The target was the DUF1795 domain-containing protein from Mangrovibacter.

Target sequence: MKKSTRSEQATEAFTFSVSRSAASIDDKLHDVAASMIRELEESLADFRLNSFEIIDVDGLPAAELFYEFKSDNTPVHQKQTVLLLDDPVMGKKKVCYIGTCVGGYSESDIEQYRKMIRGIRFQHGK

Starting minibinder: MDADELFRRVQNALQVILNQIAASGLFGMSLEAMNRRYLRSVREIARLVERRLRRGRRPGRSREYRAYLRALRRLIAFPADVEFYRIRR

The predicted pose of the binder on its target:
């Protein structure tokens, strides 16, 4: 076998991503999440929002987005967890965690993503 | 378009690009290549926004234009905190 297909390799992999960016002091979590959903819908092929809910991450509210889209005609599923962190020195920050897989999120994929999110710890009160 | 809306749109566009790059990682792109592609995209968007601001007003001298450039520089510095991980299912 000379070369793996994209489907075959994608089935074996789960990509976890973290991004941090500046946020405005006036940003509200639900507005940030809604704005993100609109941008995803406008930009991603065959975008479908499967669910949206507010969850708790280490005592902080977070928006969890679960959606799918097509990348080069291949279905891709993502969970994205958005938080806003208030830091008295650095100002307000937006943090996004993204778990990406092909062929849907199995129960073990959900558990793996949940373990990663549950393992997040912030420095409260600093 | 005001400065806060432009900043928000640029951040959202970069986030969508990040989400697409994460999908590309499922198809064999190395983690280092994913990071390089993201940083290139940040610089490209910054250049496009700068050109649009120049075309939409008198060249290069307004306080608003400089505020936008500071915001874009913050975005470039902050995306250095972008990380990708590949995990076996």
């Amino acid at each position: 076998m000379k070369k793996s297909t994209r489907s075959e390799q994608a089935t074996e992999a789960f990509t976890f991503s973290v991004s941090r960016s500046a946020a405005s002091i006036d940003d509200k979590l639900h507005d940030v999440a809604a704005s993100m959903i609109r941008e995803l819908e406008e930009s991603l092929a065959d975008f479908r929002l499967n669910s949206f809910e507010i969850i708790d991450v280490d005592g902080l509210p977070a928006a969890e987005l679960f959606y799918e889209f097509k990348s080069d005609n291949t279905p891709v599923h993502q969970k994205q967890t958005v938080l806003l962190l208030d830091d008295p020195v650095m100002g307000k920050k937006k943090v996004c965690y993204i778990g990406t897989c092909v062929g849907g999120y199995s129960e073990s994929d959900i558990e793996q993503y949940r373990k990663m999110i549950r393992g997040i710890r912030f420095q409260h009160g600093k | 378009m005001d400065a806060d809306e432009l900043f928000r749109r640029v951040q959202n566009a970069l986030q969508v690009i990040l989400n697409q790059i994460a999908a590309s990682g499922l198809f064999g792109m190395s983690l280092e290549a994913m990071n390089r592609r993201y940083l290139r995209s940040v610089r490209e968007i910054a250049r496009l926004v700068e050109r649009r601001l120049r075309r939409g007003r008198r060249p290069g001298r307004s306080r608003e234009y400089r505020a936008y450039l500071r915001a874009l520089r913050r975005l470039i510095a902050f995306p250095a905190d972008v990380e990708f991980y590949r995990i076996r299912r």

Every structure and every effect on binding described here was computed, not measured in an experiment.

The first round made the edit N12D in the binder's first helix, where Asn12 hydrogen-bonded to target Ser35 and lay against Met36 and Glu39. Predicted affinity increased, and this became the parent sequence. Asp12 kept those contacts and added a salt bridge to target Lys94, so the likely benefit was a complementary charge on a side chain of nearly the same shape.

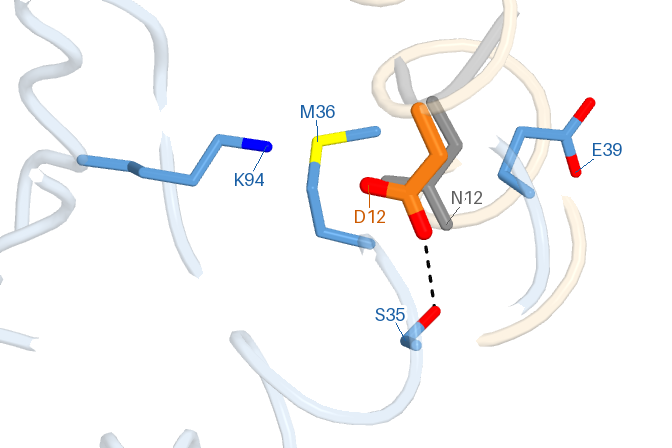
N12D beside target Ser35, Met36, Glu39 and Lys94, with the old side chain gray, the new one orange and target residues blue. Dashes in these pictures mark polar contacts in a single prediction; some don't hold up in repeat predictions, and the text doesn't count them.

Round two combined D81W and Y85D on the binder's strand. Asp81 made a backbone hydrogen bond and a salt bridge with target Arg20, while Tyr85 paired backbones with target Phe16 and rested against it. The design ranked far lower, and no reliable complex emerged. Losing the salt bridge or putting a charge beside Phe16 could each have been responsible.

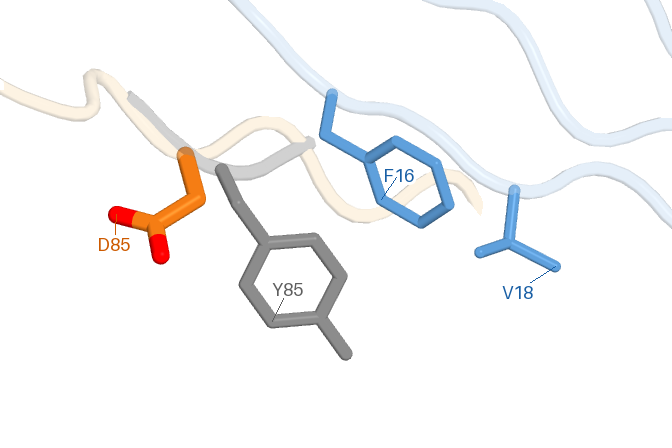
Y85D with target Phe16 and Val18.

Next came E83M, at a strand residue whose backbone bonded to target Val18. Predicted affinity was essentially unchanged, and the edit was not kept. Methionine made the same bond, which suggested that the main chain mattered more here than the side chain.

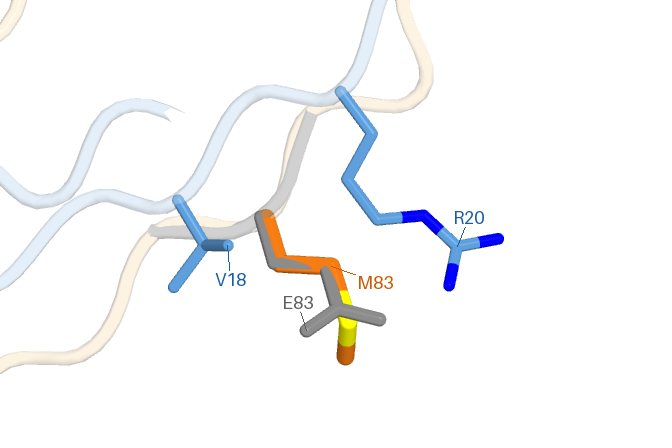
E83M with target Val18 and Arg20.

Round four put N19W and L26P into the first helix. Asn19 hydrogen-bonded to target Tyr67 and Gln80 and, through its backbone, to Gln78. Leu26 nestled among target Ala13, Phe14, Thr100, Cys101 and Val102. The predicted loss was large, and the binder could not be placed with confidence. Tryptophan may have crowded a polar site and proline may have distorted the helix, but their effects were not separated.

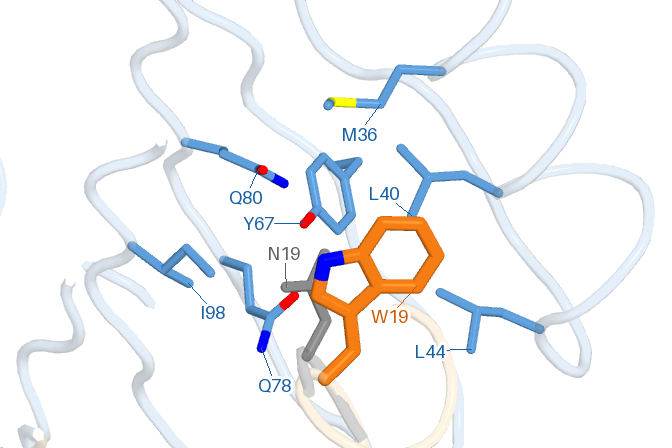
N19W among target residues including Leu40, Tyr67, Gln78 and Gln80.

In round five, A22F and A23Y replaced neighbouring helix alanines. Binder Ala22 grazed target Thr15, Ser17, Gln78 and Thr100, and Ala23 sat against target Phe69 and Val76. The modelled interface deteriorated sharply, leaving no dependable pose. The helix probably lay too close to the target to accommodate both rings.

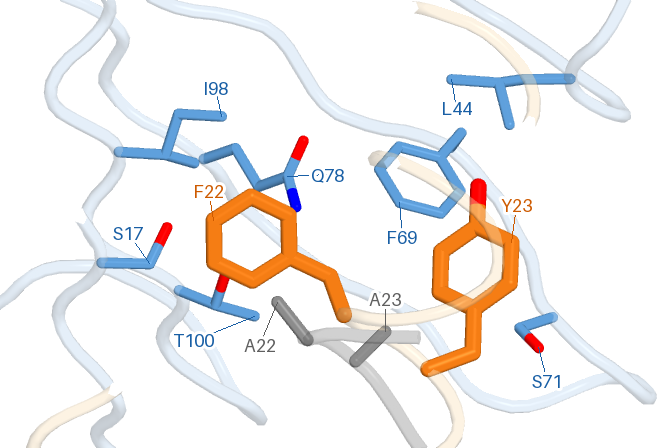
A22F and A23Y near target Ser17, Phe69, Gln78 and Thr100.

Round six tried N19R alone, replacing the binder's link to target Tyr67 and Gln80. It ranked far below the parent sequence. There was no trustworthy structure to inspect, but a site suited to a short, neutral amide would explain this result and fit the earlier one with tryptophan.

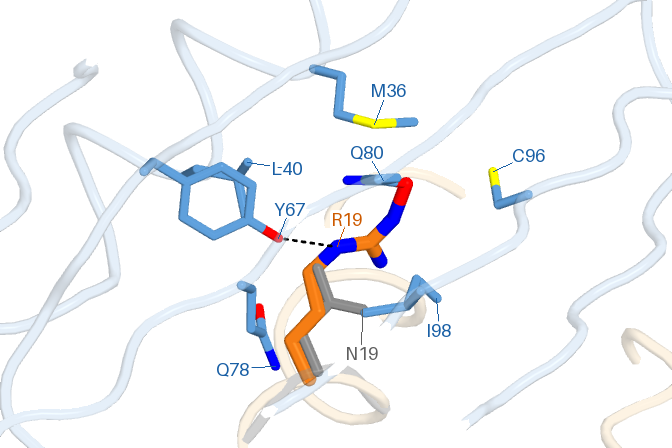
N19R with target Tyr67, Gln78, Gln80 and their neighbours.

The seventh round made R89N at the binder's tail. Arg89 bonded to the backbones of target Thr11 and Gly104, lay along Glu12, Ala13, Phe14 and Cys101, and formed a salt bridge with Asp109. Predicted affinity decreased. Asn89 only brushed target Glu12, although binder Phe7 gained a contact with target Ala22. Asparagine apparently lacked the reach and charge to secure the tail.

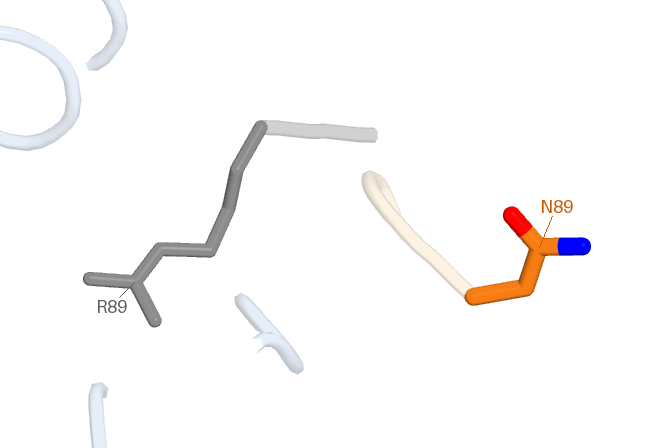
R89N, with the old binder overlaid on the new pose.

Round eight paired D12Q in the helix with R86Y in the strand. Asp12 engaged target Ser35, Met36, Glu39 and Lys94, and Arg86 touched target Ala13. A large predicted loss followed. Gln12 retained only Glu39, Tyr86 made glancing contacts, and binder Arg89 let go of target Thr11 and Phe14. The missing Lys94 salt bridge fitted the lesson of round one, though either edit could have contributed.

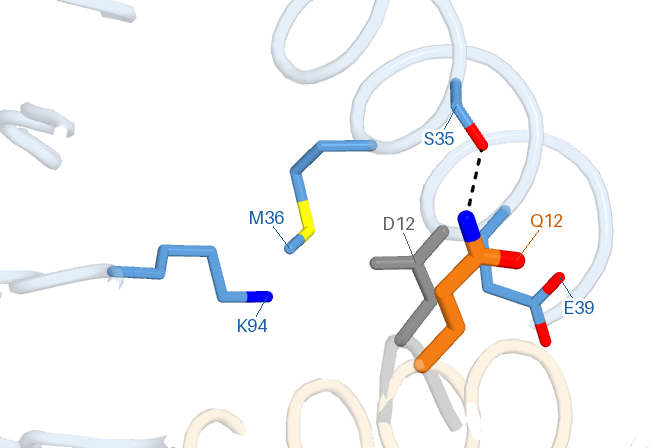
D12Q with target Ser35, Met36, Glu39 and Lys94.

A13P and Y85E came together in round nine. In the helix, binder Ala13 skimmed target Glu39, and in the strand, Tyr85 bonded to and leaned on target Phe16. The design ranked much lower, with no convincing bound arrangement. Proline within a helix and another acid in place of the aromatic ring were both plausible causes.

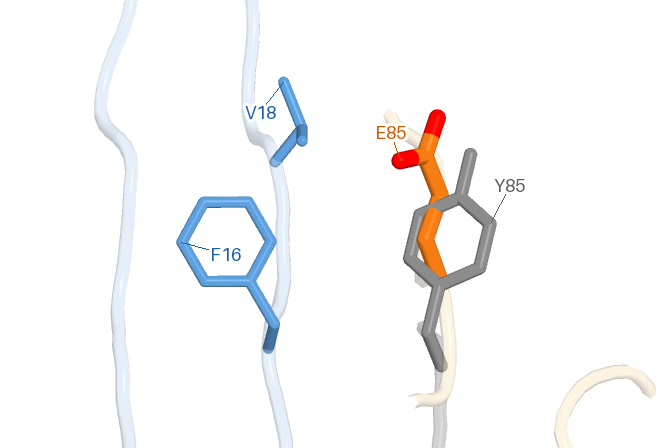
Y85E beside target Phe16 and Val18.

Round ten introduced V16A and I87M. Helix residue Val16 pressed against target Glu39, Leu40, Ser43 and Leu44. Strand residue Ile87 paired backbones with target Phe14 and touched Phe14, Phe16 and Met116. The modelled interface improved, and both edits joined Asp12 in the parent sequence. Ala16 made only light contact, while Met87 held on to Phe14 and Met116. Binder Asn19 now reached target Leu40 and binder Arg88 formed a salt bridge with target Glu12, though binder Val82 left target Ser19. A smaller residue may have let the helix settle, or flexible methionine may have eased the strand's fit.

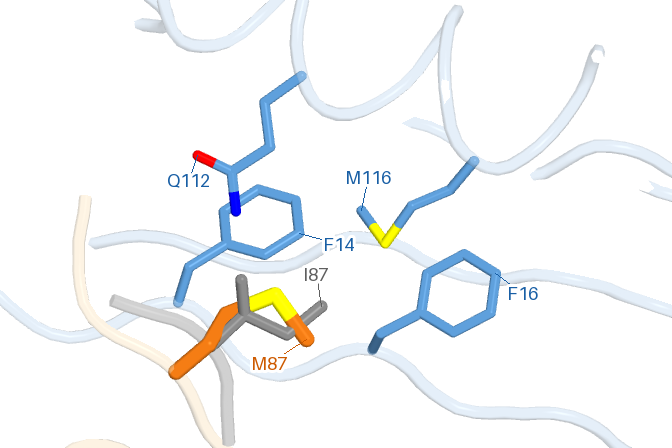
I87M among target Phe14, Phe16, Gln112 and Met116.

Round eleven brought Q20R and A80P. From the helix, Gln20 bonded to the backbone of target Ser43 and touched Leu44, while Ala80, in the loop before the strand, hardly reached target Arg20 and Ser21. The result was a predicted gain, and both edits were carried forward. The binder's new Arg20 kept glutamine's contacts, and Pro80 settled against target Ser21. Binder Leu26, Phe27 and Val82 picked up target Thr15, Val76 and Ser19, respectively, as binder Ala23 lost Val76. Proline might have stiffened the entry to the strand, but neither edit was tested alone.

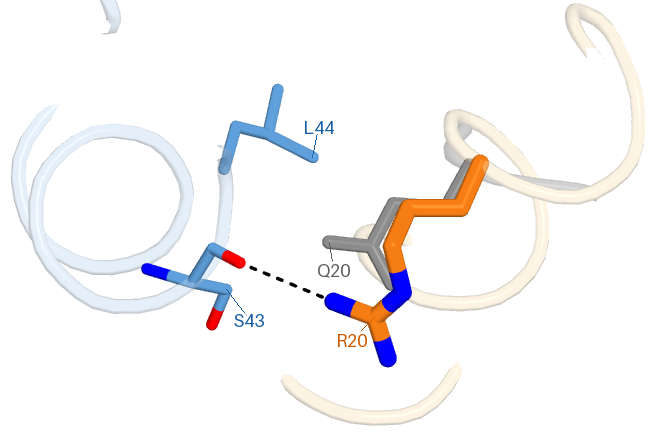
Q20R with target Ser43 and Leu44.

In round twelve, the edits were F27M and A71V. Phe27, in the first helix, contacted target Ala10, Thr74, Val76 and Val102, whereas Ala71, in the third, had no lasting target contact. The ranking stayed about level, and the parent sequence stood. Met27 merely grazed target Ser71 and Thr74, and Val71 remained unengaged. Binder Asp4 gained a hydrogen bond to target Ser24, while bonds to target Ser19 and Thr15 disappeared. The contacts did not readily explain why losing the ring cost so little.

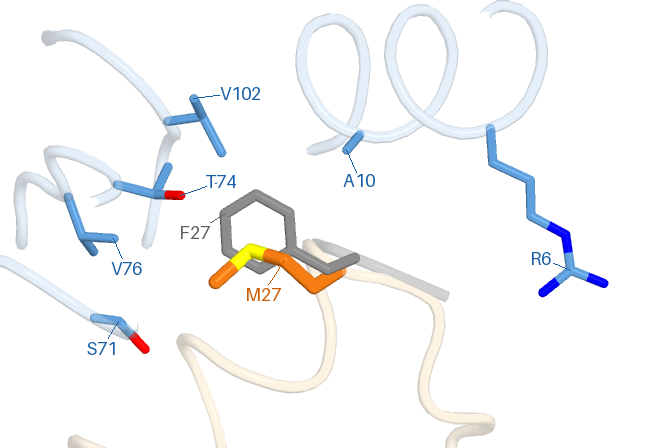
F27M near target Ala10, Ser71, Thr74, Val76 and Val102.

Round thirteen tested R8M, at a first-helix residue only just in contact with target Asp27. The design ranked lower. Met8 found no steady partner, and binder Leu26, Glu83 and Tyr85 lost some packing, although Leu18 gained target Ile98. Arginine may have offered a longer-range attraction to the aspartate that neutral methionine could not.

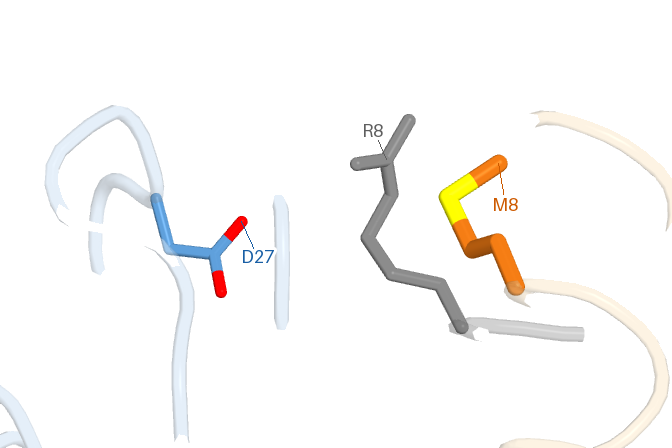
R8M beside target Asp27.

Round fourteen joined A13R with L26A in the same helix. Binder Ala13 lightly touched target Glu39, and Leu26 fitted against target Ala13, Phe14, Thr15, Thr100 and Cys101. Predicted affinity decreased, and neither edit was kept. Arg13 made a salt bridge with Glu39, but Ala26 offered only a backbone hydrogen bond to Thr15. The lost leucine packing probably outweighed the new charge pair.

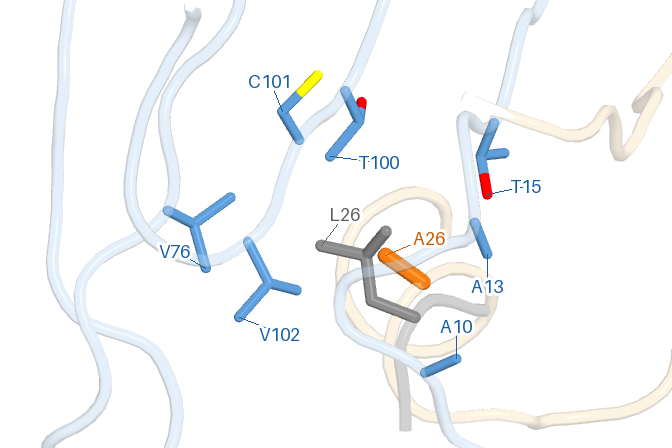
L26A with target Ala10, Ala13, Thr15, Thr100 and nearby residues.

Round fifteen made L26A by itself, shortening the leucine that filled that same target patch. The modelled interface deteriorated greatly. Ala26 again made just the backbone bond to target Thr15, and despite some new packing elsewhere, binder Asn19 lost its bond to target Gln80. This isolated the value of leucine. It also suggested that Arg13 had softened the previous loss, though A13R was never tried with Leu26 in place.

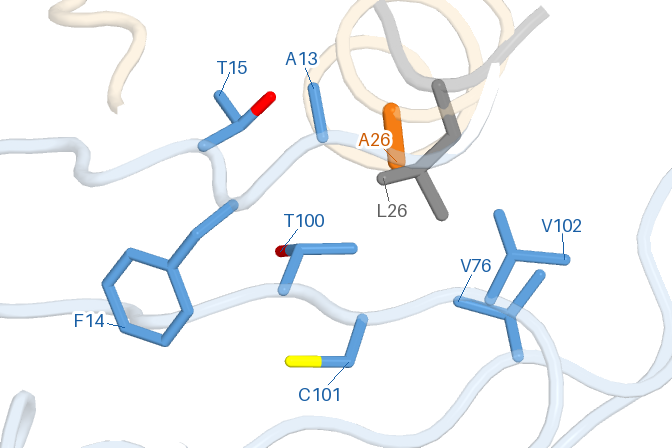
L26A facing target Ala13, Phe14, Thr15, Thr100 and Cys101.

Round sixteen changed the first helix with F7L and Q15N. Phe7 scarcely met target Ala22, while Gln15 hydrogen-bonded to target Ser19 and touched Met36 and Cys96. Predicted affinity held roughly steady, and the parent sequence was retained. Leu7 had no persistent contact. Asn15 kept Met36 and bonded to target Gln80, which lost its bond to binder Asn19, so the polar network seemed to have rearranged without net benefit.

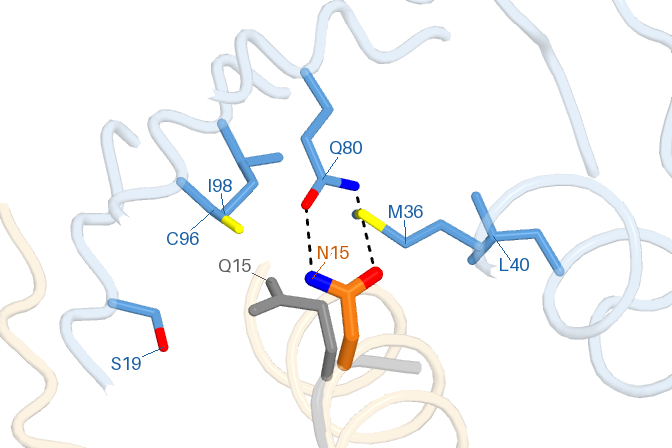
Q15N near target Ser19, Met36, Gln80 and Cys96.

Round seventeen made L26Y, replacing the leucine that lay between target Ala13 to Thr15 and Thr100 to Cys101. The design ranked far lower. Tyr26 hydrogen-bonded to the backbones of target Ala13 and Thr100 and still packed locally, but binder Ala22, Ala23 and Phe27 lost target Thr15, Phe69 and Ala10, respectively. The larger ring probably displaced the helix. Together with the alanine result, this pointed to a site suited to a medium-sized hydrophobic side chain.

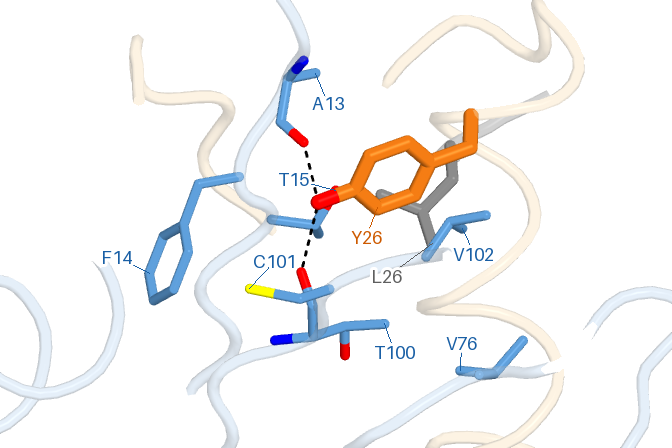
L26Y among target Ala13, Thr15, Thr100, Cys101 and Val102.

The best design overall came from round eleven. It carried N12D, V16A, Q20R, A80P and I87M, ranked far higher than the start and had a confidently predicted interface.

Final sequence: MDADELFRRVQDALQAILNRIAASGLFGMSLEAMNRRYLRSVREIARLVERRLRRGRRPGRSREYRAYLRALRRLIAFPPDVEFYRMRR

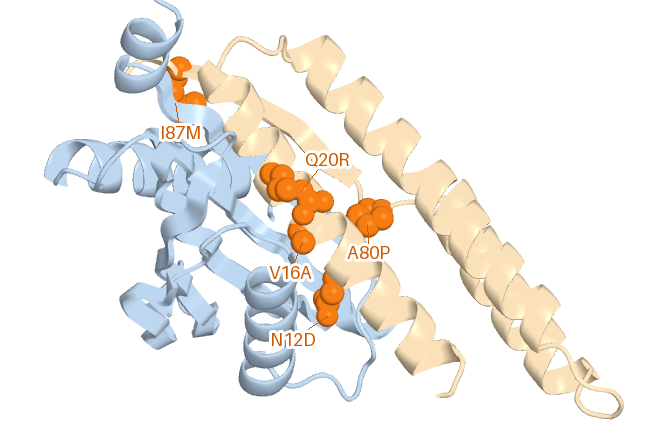
The final complex, with the target pale blue, the binder pale orange and side chains that differ from the start as orange spheres.

The predictions favored a binder that held this target with both a helix and a strand. On the helix, they favored an acid at 12 facing target Lys94, a compact amide at 19 for target Tyr67 and Gln80, small residues at 22 and 23 (tested only together), leucine at 26 and arginine at 8. Binder positions 81, 83, 85 and 87 paired backbones with the target, with Asp81 meeting target Arg20, and Tyr85 and Met87 covering target Phe16, Phe14 and Met116. At the tail, the long, positive Arg89 reached target Asp109. Binder Ala16 with Met87, and Arg20 with Pro80, were favored as pairs, while positions 7, 15, 27, 71 and 83 tolerated the edits tried. The predictions argued against bulky residues at 19, alanine or tyrosine at 26, and removing the arginine at 8 or 89. Less certainly, since those edits never came alone, they also disfavored prolines in the first helix and acids at 85.